# Mutating a nanobody against NusB

The target is the transcription antitermination protein NusB, from Gammaproteobacteria.

Target sequence: MPAKQSFSPKARRAARQRVLQALYQWQLTGQAIEIIESQFLVEMNEIGSPFSDEEQDINQADIPYFKRLLNGISQQTIQLEQMFIRFLDRDITVLDPIELAILRIGSYELIYCPDVPFKVAINEAVELAKKFGAEQSHKYVNGILDKLAQHKQPKSLDRSPKSLDRSPKSFARSKKSVLTMKANK

Starting nanobody, numbered sequentially along the chain: EVQLVESGGGLVQPGGSLRLSCAASGVTPSDLSFGWFRQAPGKGREFVATHMDFFGLARTNYADSVKGRFTISRDNAGNSVYLQMNSLRAEDTAVYYCLFFGPSSSSGTPRKKYWGQGTQVTVSS

Here is the predicted structure of the unmutated complex.
């Protein structure tokens, strides 16, 4: 294998896994996120990484992406939770900390990472839940993030002015989604 | 029911050593993660040391202020945890609390946290 680049999909997957570990540490210790970040950066930059098994070695983490996610999530925690809390079937205080951290990662990518397709963001969160969550966590995470993706970005609802058809007055029709409308939920 | 009892605190001169113990009862001696926190007068509770088993990657973390001086450990049965404190300083004066936290039981169930009652450490000339 040639040397890994920080932009490979596998390197980004490894970065997400490191972010999950860092968020979990943050929840438990209350350490400043900058201190936690520094600890992880040392580990990820270490020559002759102790994680040199076949898969871990080829999945060197995308360090810039790790920094982007960790810092972005920690600065937006309240906003992220408010975006997905409406789709929970239970009180947020009873969520498993691992599930909560995964939802934070997935929602951050959905909302603030336009370079990550929404299907990728959801799939990667589901994979984290399969690897690190409880037995049914991946189904739960998938359901929440799928609803968030549908609710958050109803872009096509605003087509009436771009419609070449004079019946933008059929605009009323586009509202169902609308929404959102409804609220624009 | 889970009970945690800290011991080993006391008065010690700067540069001295203490070993704190935390005996746990009512828990299975399995894969609980554990740690130590402290609260100095007029301050909030702060992180000192943790040992976390994160899915096959155990991580021991120390606050920068205690790194190299304090060592966290656990007995073979896992029911007692220790904090060896060397080269103690006046700023280490605090009530020290042990913490156990366990795995999630099923999807959506919060990990349980168990706090001890605290033991006083005073570092003074």
């Amino acid at each position: 294998m040639p040397a890994k680049q920080s932009f490979s999909p596998k390197a980004r997957r490894a970065a997400r896994q490191r972010v999950l570990q860092a968020l979990y540490q943050w929840q438990l210790t209350g350490q400043a996120i900058e201190i936690i970040e520094s600890q992880f950066l040392v580990e990820m930059n270490e020559i002759g990484s102790p994680f040199s098994d076949e898969e871990q070695d080829i999945n060197q983490a995308d360090i810039p992406y790790f920094k982007r996610l960790l810092n972005g999530i920690s600065q937006q925690t309240i906003q992220l939770e408010q975006m997905f809390i409406r789709f929970l079937d239970r009180d947020i205080t009873v969520l498993d900390p691992i599930e909560l951290a995964i939802l934070r990662i997935g929602s951050y990518e959905l909302i603030y990472c336009p370079d990550v397709p929404f299907k990728v963001a959801i799939n990667e969160a589901v994979e984290l839940a399969k690897k690190f969550g409880a037995e049914q966590s991946h189904k739960y995470v998938n359901g929440i993030l799928d609803k968030l993706a549908q609710h958050k970005q109803p872009k096509s609802l605003d087509r009436s002015p771009k419609s070449l058809d004079r019946s933008p007055k059929s605009f009323a029709r586009s509202k169902k989604s609308v929404l959102t409308m409804k609220a624009n939920k | 029911e889970v009970q945690l009892v800290e011991s080993g605190g006391g008065l010690v001169q700067p540069g001295g050593s203490l070993r704190l113990s935390c005996a746990a009862s009512g828990v299975t001696p399995s894969d609980l993660s554990f740690g130590w926190f402290r609260q100095a007068p007029g301050k909030g509770r702060e992180f000192v040391a943790t040992h976390m088993d994160f899915f096959g990657l155990a991580r021991t973390n120390y606050a920068d202020s205690v790194k190299g001086r304090f060592t966290i450990s656990r007995d073979n049965a896992g029911n007692s945890v220790y904090l060896q404190m060397n080269s103690l300083r006046a700023e280490d004066t605090a009530v020290y609390y042990c913490l156990f936290f366990g795995p999630s039981s099923s999807s959506g169930t919060p990990r349980k946290k168990y706090w001890g009652q605290g033991t006083q450490v005073t570092v003074s000339s």

Every structure and every change in binding described here was predicted, not measured.

## Threonine in place of Ser106

Threonine in place of Ser106, in the nanobody's CDR3, left predicted affinity about the same. Both residues only grazed the target's Ala134, so the added methyl group apparently had little to do. The baseline remained the starting design.

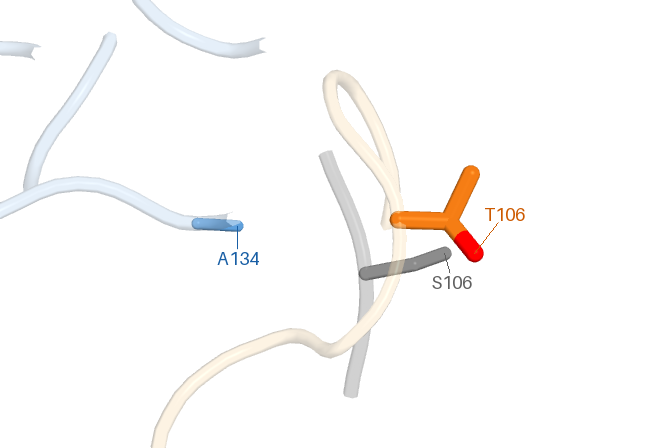
Threonine in place of Ser106 near the target's Ala134, with the old side chain gray, the new one orange and the target blue. These views use one predicted model apiece and draw its polar contacts as dashes; a bond that most other predictions lack is treated as absent in the text.

## Methionine in place of Thr109, lysine in place of Pro110

Methionine in place of Thr109 and lysine in place of Pro110, both in CDR3, made little difference to predicted binding. The threonine had brushed the target's Asp96 and the proline had rested on its Val94. The nanobody settled differently, with neither replacement holding a lasting contact, and the pair was dropped.

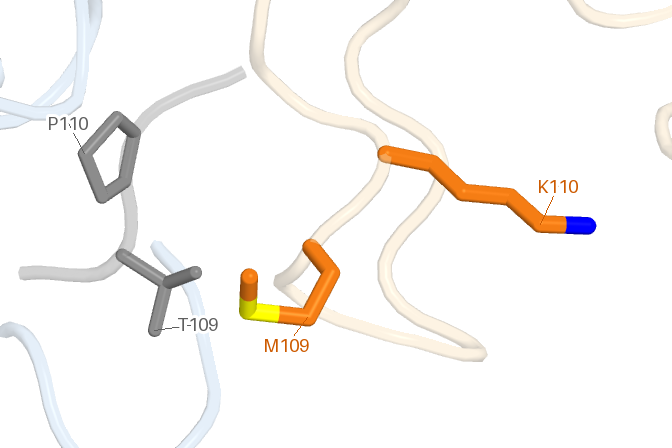
Methionine in place of Thr109 and lysine in place of Pro110, with the old binder superimposed on the new pose and no target residue close enough to draw.

## Valine in place of Met52, tyrosine in place of Pro110

The design with valine in place of Met52 in CDR2 and tyrosine in place of Pro110 in CDR3 was a poorer predicted binder. The long methionine had reached the target's Gln25 and Leu28, whereas valine met Tyr24 instead. Tyrosine lay against the target's Asp96 rather than Val94, and the nanobody's Ser104 lost its hydrogen bond to that aspartate. Either mutation could have been responsible, and neither was kept.

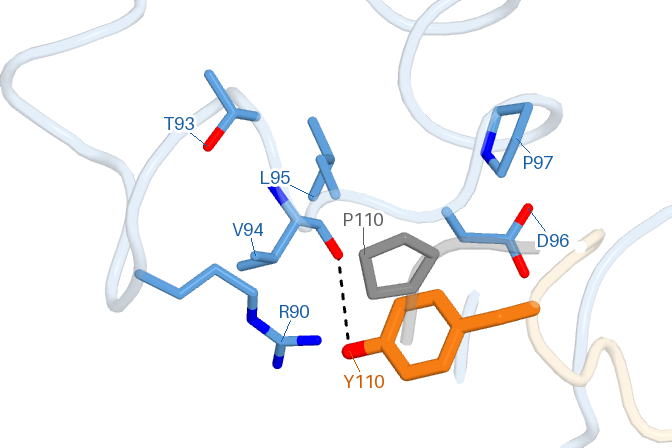
Tyrosine in place of Pro110, with the target's Arg90 and the stretch from Thr93 to Pro97.

## Glycine in place of Arg59

Glycine in place of Arg59, in CDR2, was predicted to diminish binding. The arginine had hydrogen-bonded to the target's Gln25, leaned on Phe40 and formed a salt bridge with Glu43. Glycine, with no side chain, managed only a faint contact with Glu43. Losing both reach and charge probably explained the decline, and arginine stayed.

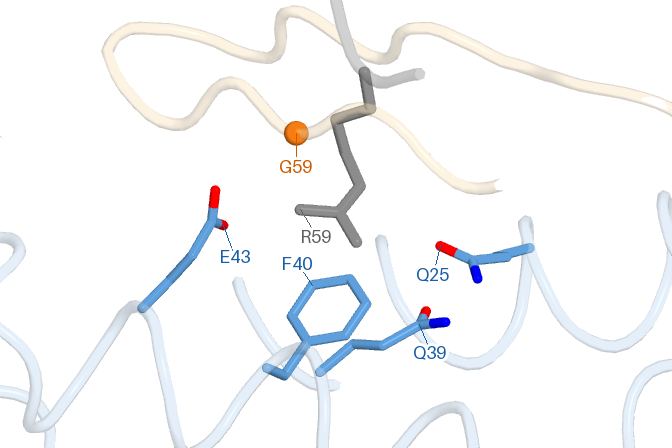
Glycine in place of Arg59, with the target's Gln25, Gln39, Phe40 and Glu43.

## Leucine in place of Phe54

With leucine in place of Phe54, in CDR2, the nanobody was expected to be a stronger binder. The phenylalanine had sat among the target's Leu20, Gln21, Tyr24 and Ile98, while leucine touched Gln21 and Phe132. The contacts alone did not explain the gain, though a smaller, more flexible side chain may have fitted this largely hydrophobic patch more comfortably. This design became the baseline.

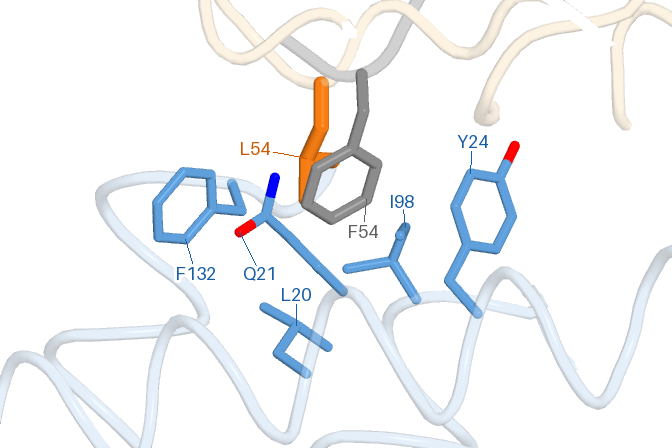
Leucine in place of Phe54, with the target's Leu20, Gln21, Tyr24, Ile98 and Phe132.

## Tyrosine in place of Ser107

Predicted affinity was lower with tyrosine in place of Ser107 in CDR3. In the new baseline, the serine had hydrogen-bonded to the target's Arg90 and Glu99 and paired backbone to backbone with Glu135. Tyrosine lay against the target's Gln136 and Tyr140 but made none of those bonds, and the nanobody's Ser105 also lost its backbone link to Glu135. The ring seemed a poor substitute for a compact hydroxyl, and it was discarded.

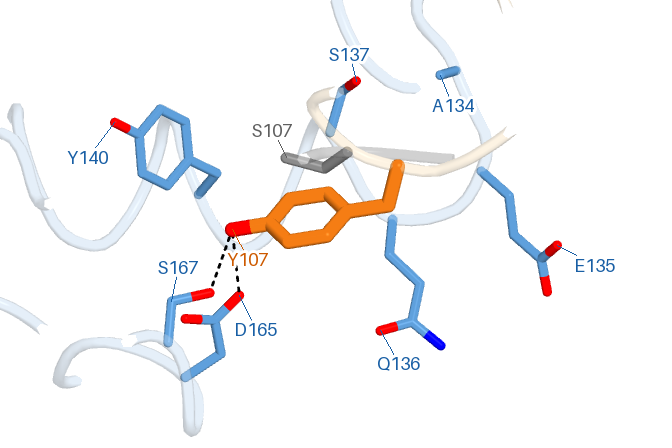
Tyrosine in place of Ser107, with target residues including Glu135, Gln136 and Tyr140.

## Methionine in place of Leu54, leucine in place of Phe55

Methionine in place of Leu54 and leucine in place of Phe55 gave a comparable predicted binder. Position 54 kept the target's Gln21 and exchanged Phe132 for Tyr24, while position 55 stayed against Phe132. These CDR2 swaps preserved hydrophobic character, which may be why they were tolerated. The baseline stood.

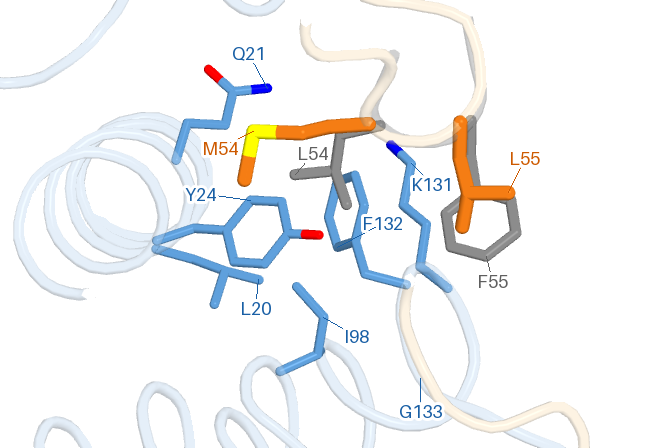
Methionine in place of Leu54 and leucine in place of Phe55, with target residues including Gln21, Tyr24 and Phe132.

## Threonine in place of Ser106, asparagine in place of Ser107

Together, threonine in place of Ser106 and asparagine in place of Ser107 were predicted to diminish binding. The nanobody changed position, and residue 106 traded a hydrogen bond to the target's Glu135 backbone for contact with Ala134. Asparagine, although polar, kept none of Ser107's interactions. Threonine alone had been harmless on the starting design, making asparagine the likelier cause, though it was not tried separately. Both serines stayed.

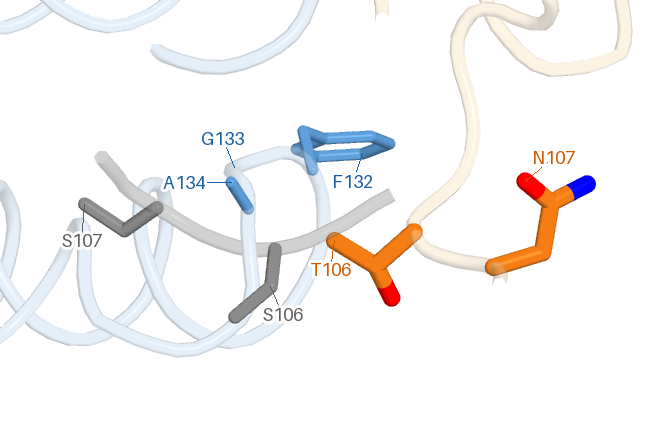
Threonine in place of Ser106 and asparagine in place of Ser107 near the target's Phe132, Gly133 and Ala134, with the old binder superimposed on the new pose.

## Alanine in place of Gly108

Alanine in place of Gly108, in CDR3, produced a poorer predicted binder. Either residue only skimmed the target's Arg90, but the nanobody's Ser105 and Ser107 lost their backbone hydrogen bonds to the target's Glu135. Glycine can adopt backbone angles that are unfavorable for alanine, so the methyl group may have distorted the loop. Glycine was retained.

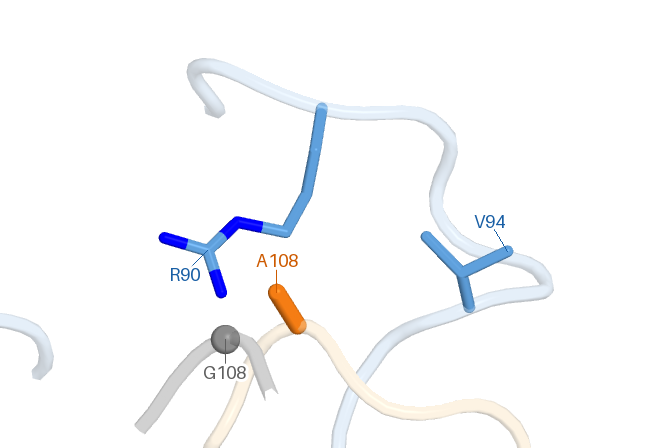
Alanine in place of Gly108, with the target's Arg90 and Val94.

## Leucine in place of Pro103

Predicted affinity hardly moved with leucine in place of Pro103 in CDR3. The proline had been at the fringe of the target's Asp96 and Ile98, whereas leucine reached Tyr24 as the nanobody repositioned. Its Arg111 gained a salt bridge to the target's Asp96, while its Ser107 lost the bond to Glu99. Gains and losses apparently balanced, and the baseline was unchanged.

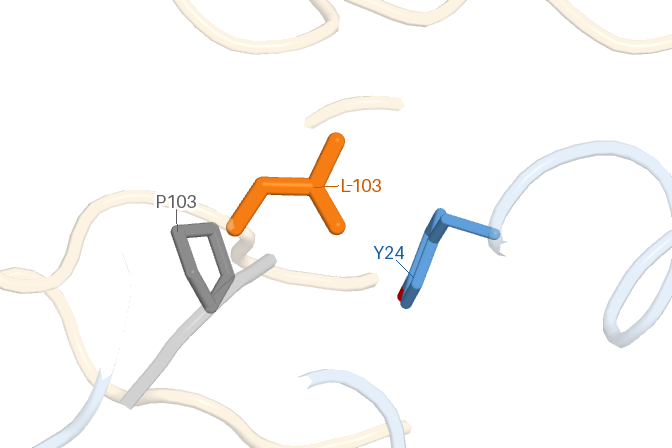
Leucine in place of Pro103 beside the target's Tyr24, with the old binder superimposed on the new pose.

## Histidine in place of Arg111

Histidine in place of Arg111, in CDR3, was predicted to boost binding. The arginine had hydrogen-bonded to the backbone of the target's Thr93 and Leu95 and touched Val94 and Pro97. In an altered pose, histidine nestled against Tyr24 and Pro97, hydrogen-bonded to Tyr24, and used its backbone to bond with Asp96. A compact ring offering both a flat face and polar atoms plausibly suited this spot.

The gain came even though the nanobody's Ser105 and Ser107 lost their backbone links to the target's Glu135, so those bonds were apparently dispensable in this pose. Histidine joined Leu54 in the baseline.

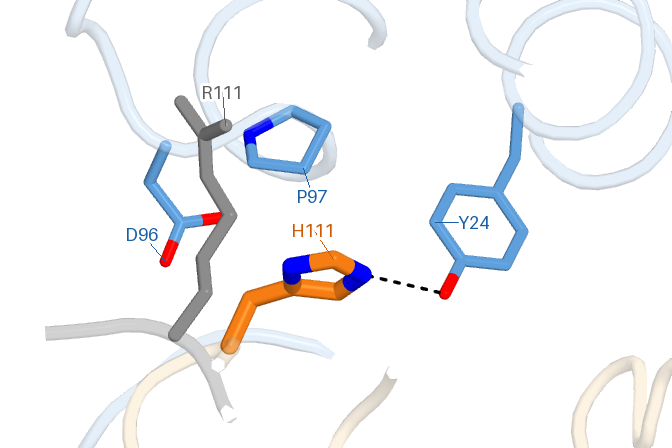
Histidine in place of Arg111 by the target's Tyr24, Asp96 and Pro97, with the old binder superimposed on the new pose.

## Isoleucine in place of Phe55

Isoleucine in place of Phe55, in CDR2, yielded a similar predicted binder. It kept the phenylalanine's contacts with the target's Ile98 and Phe132 and added Leu20 and Gln21. An aromatic ring seemed unnecessary here, but touching more residues brought no clear benefit, and the mutation was not adopted.

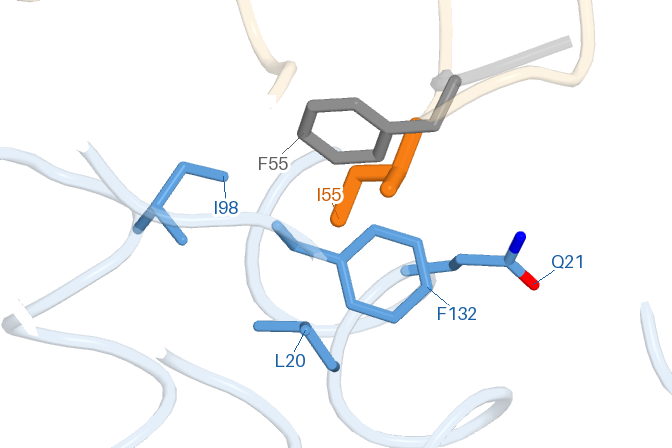
Isoleucine in place of Phe55, with the target's Leu20, Gln21, Ile98 and Phe132.

## Leucine in place of Phe55, arginine in place of Pro110

With leucine in place of Phe55 and arginine in place of Pro110, predicted affinity was higher. Leucine held on to the target's Ile98 and Phe132, added Gln21 and Tyr24, and made a backbone hydrogen bond to Gln21. The proline had rested on the target's Ala134; arginine did too, while forming salt bridges with Asp96 and Glu99, despite the like charge of the target's nearby Arg90.

Neither mutation was tried alone. Leucine at 55 and lysine at 110 had each appeared in earlier, neutral pairs, so the benefit may have depended on the surrounding residues, or on arginine in particular. Both mutations entered the baseline.

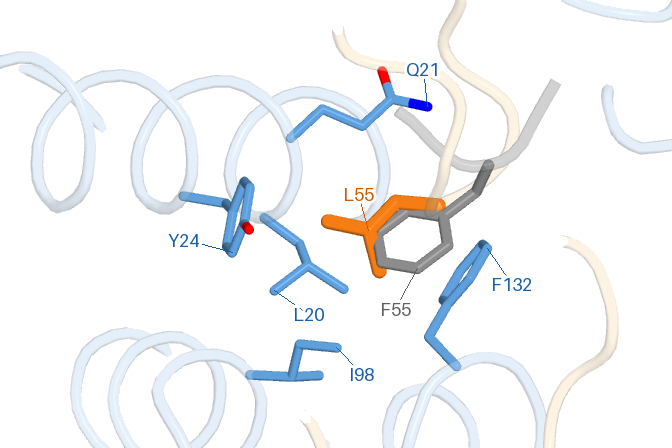
Leucine in place of Phe55, with the target's Leu20, Gln21, Tyr24, Ile98 and Phe132.

## Glycine in place of Ala58

The design with glycine in place of Ala58, in CDR2, was expected to be a weaker binder. Only a marginal contact with the target's Pro50 disappeared at the site itself, but the nanobody's Leu55 let go of the target's Ile98, and its Arg59 let go of Gln39. Extra backbone flexibility may have unsettled these neighbors. Alanine stayed.

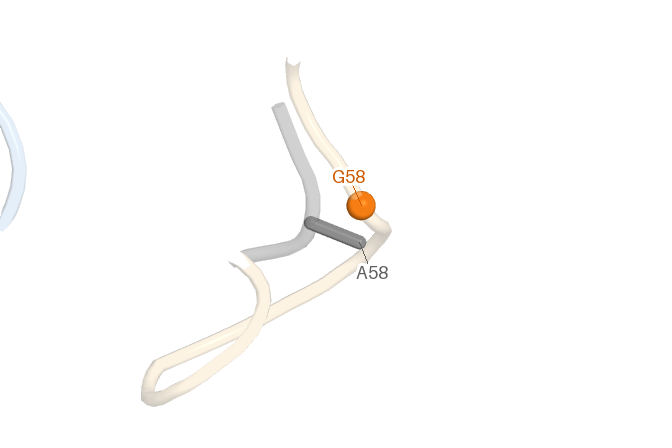
Glycine in place of Ala58, with no target residue close enough to draw.

## Glycine in place of Thr109

Glycine in place of Thr109, in CDR3, left predicted binding essentially unchanged. Threonine had just reached the target's Ala134, and glycine made equally light contact with Ala134 and Asp96. The side chain seemed to contribute little, and the baseline carried on.

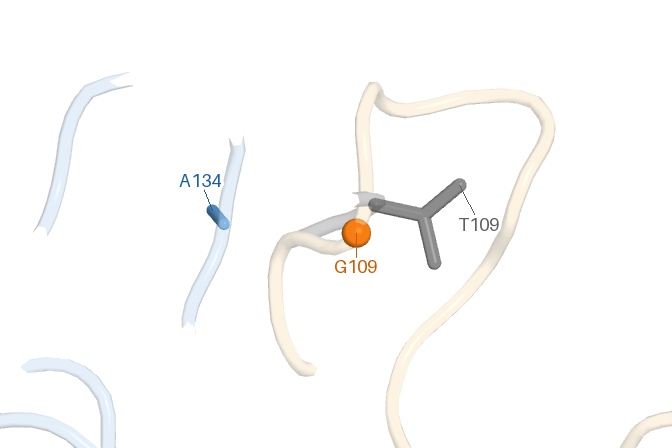
Glycine in place of Thr109, near the target's Ala134.

## Tyrosine in place of Arg59

Tyrosine in place of Arg59, in CDR2, lowered predicted affinity. The ring lay against the target's Gln25 and Phe40, but the hydrogen bonds to Gln25 and Gln39 and the salt bridge to Glu43 were gone. The nanobody also moved, and its Leu55 lost the target's Gln21 and Ile98. Alongside the glycine result, this suggested that the site needed arginine's charge and hydrogen bonding, beyond mere bulk. The mutation was dropped.

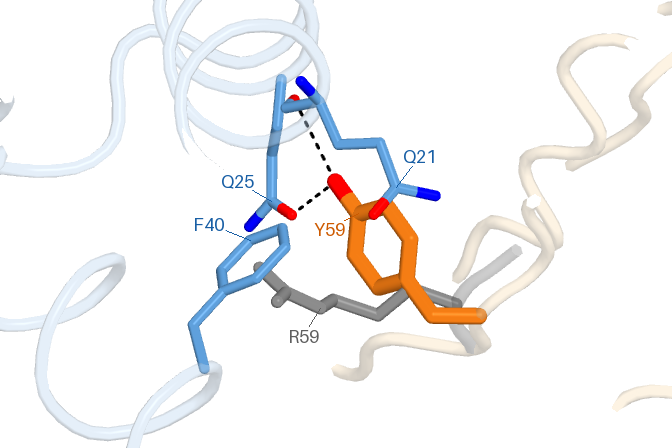
Tyrosine in place of Arg59 by the target's Gln21, Gln25 and Phe40, with the old binder superimposed on the new pose.

## The final design and what NusB wants

The best design combined Leu54, Leu55, Arg110 and His111. It was a far better predicted binder than the starting nanobody, with a confidently modelled interface.

Final sequence: EVQLVESGGGLVQPGGSLRLSCAASGVTPSDLSFGWFRQAPGKGREFVATHMDLLGLARTNYADSVKGRFTISRDNAGNSVYLQMNSLRAEDTAVYYCLFFGPSSSSGTRHKKYWGQGTQVTVSS

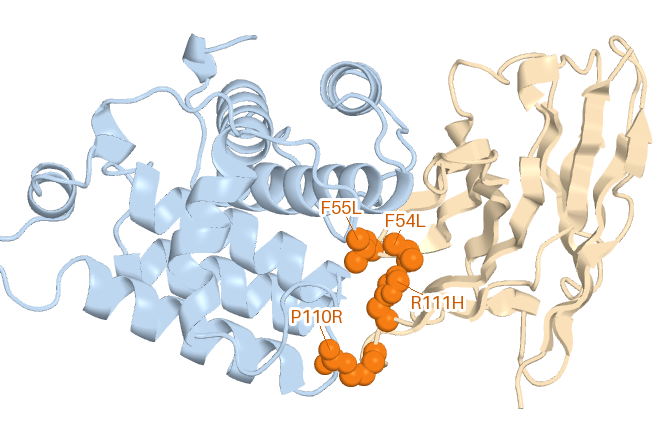
The final complex, with NusB pale blue, the nanobody pale orange and the side chains that differ from the start as orange spheres.

The predictions favored hydrophobic cover for the target's helical face around Tyr24 and Leu28, supplied by the nanobody's Phe37, Met52, Leu54 and Phe101, with its Phe47 against the target's Thr29 and Gln31. Leucine was preferred to phenylalanine at 54, while position 55 accepted several hydrophobic side chains against the target's Ile98 and Phe132.

Around that core, they favored well-placed polar groups. The nanobody's Arg59 paired with the target's Glu43 and, like its Asn61, hydrogen-bonded to Gln25 and Gln39. In CDR3, His111 engaged the target's Tyr24, Asp96 and Pro97, and Arg110 met the acidic Asp96 and Glu99, though its own contribution was never isolated.

The predictions argued against replacing Arg59 with glycine or tyrosine, loosening CDR2 with glycine at 58, or enlarging Ser107 or Gly108, whose backbone finally bonded to the target's Gly133 and Glu135. The mutations tried at nanobody positions 103, 106 and 109 offered no predicted gain.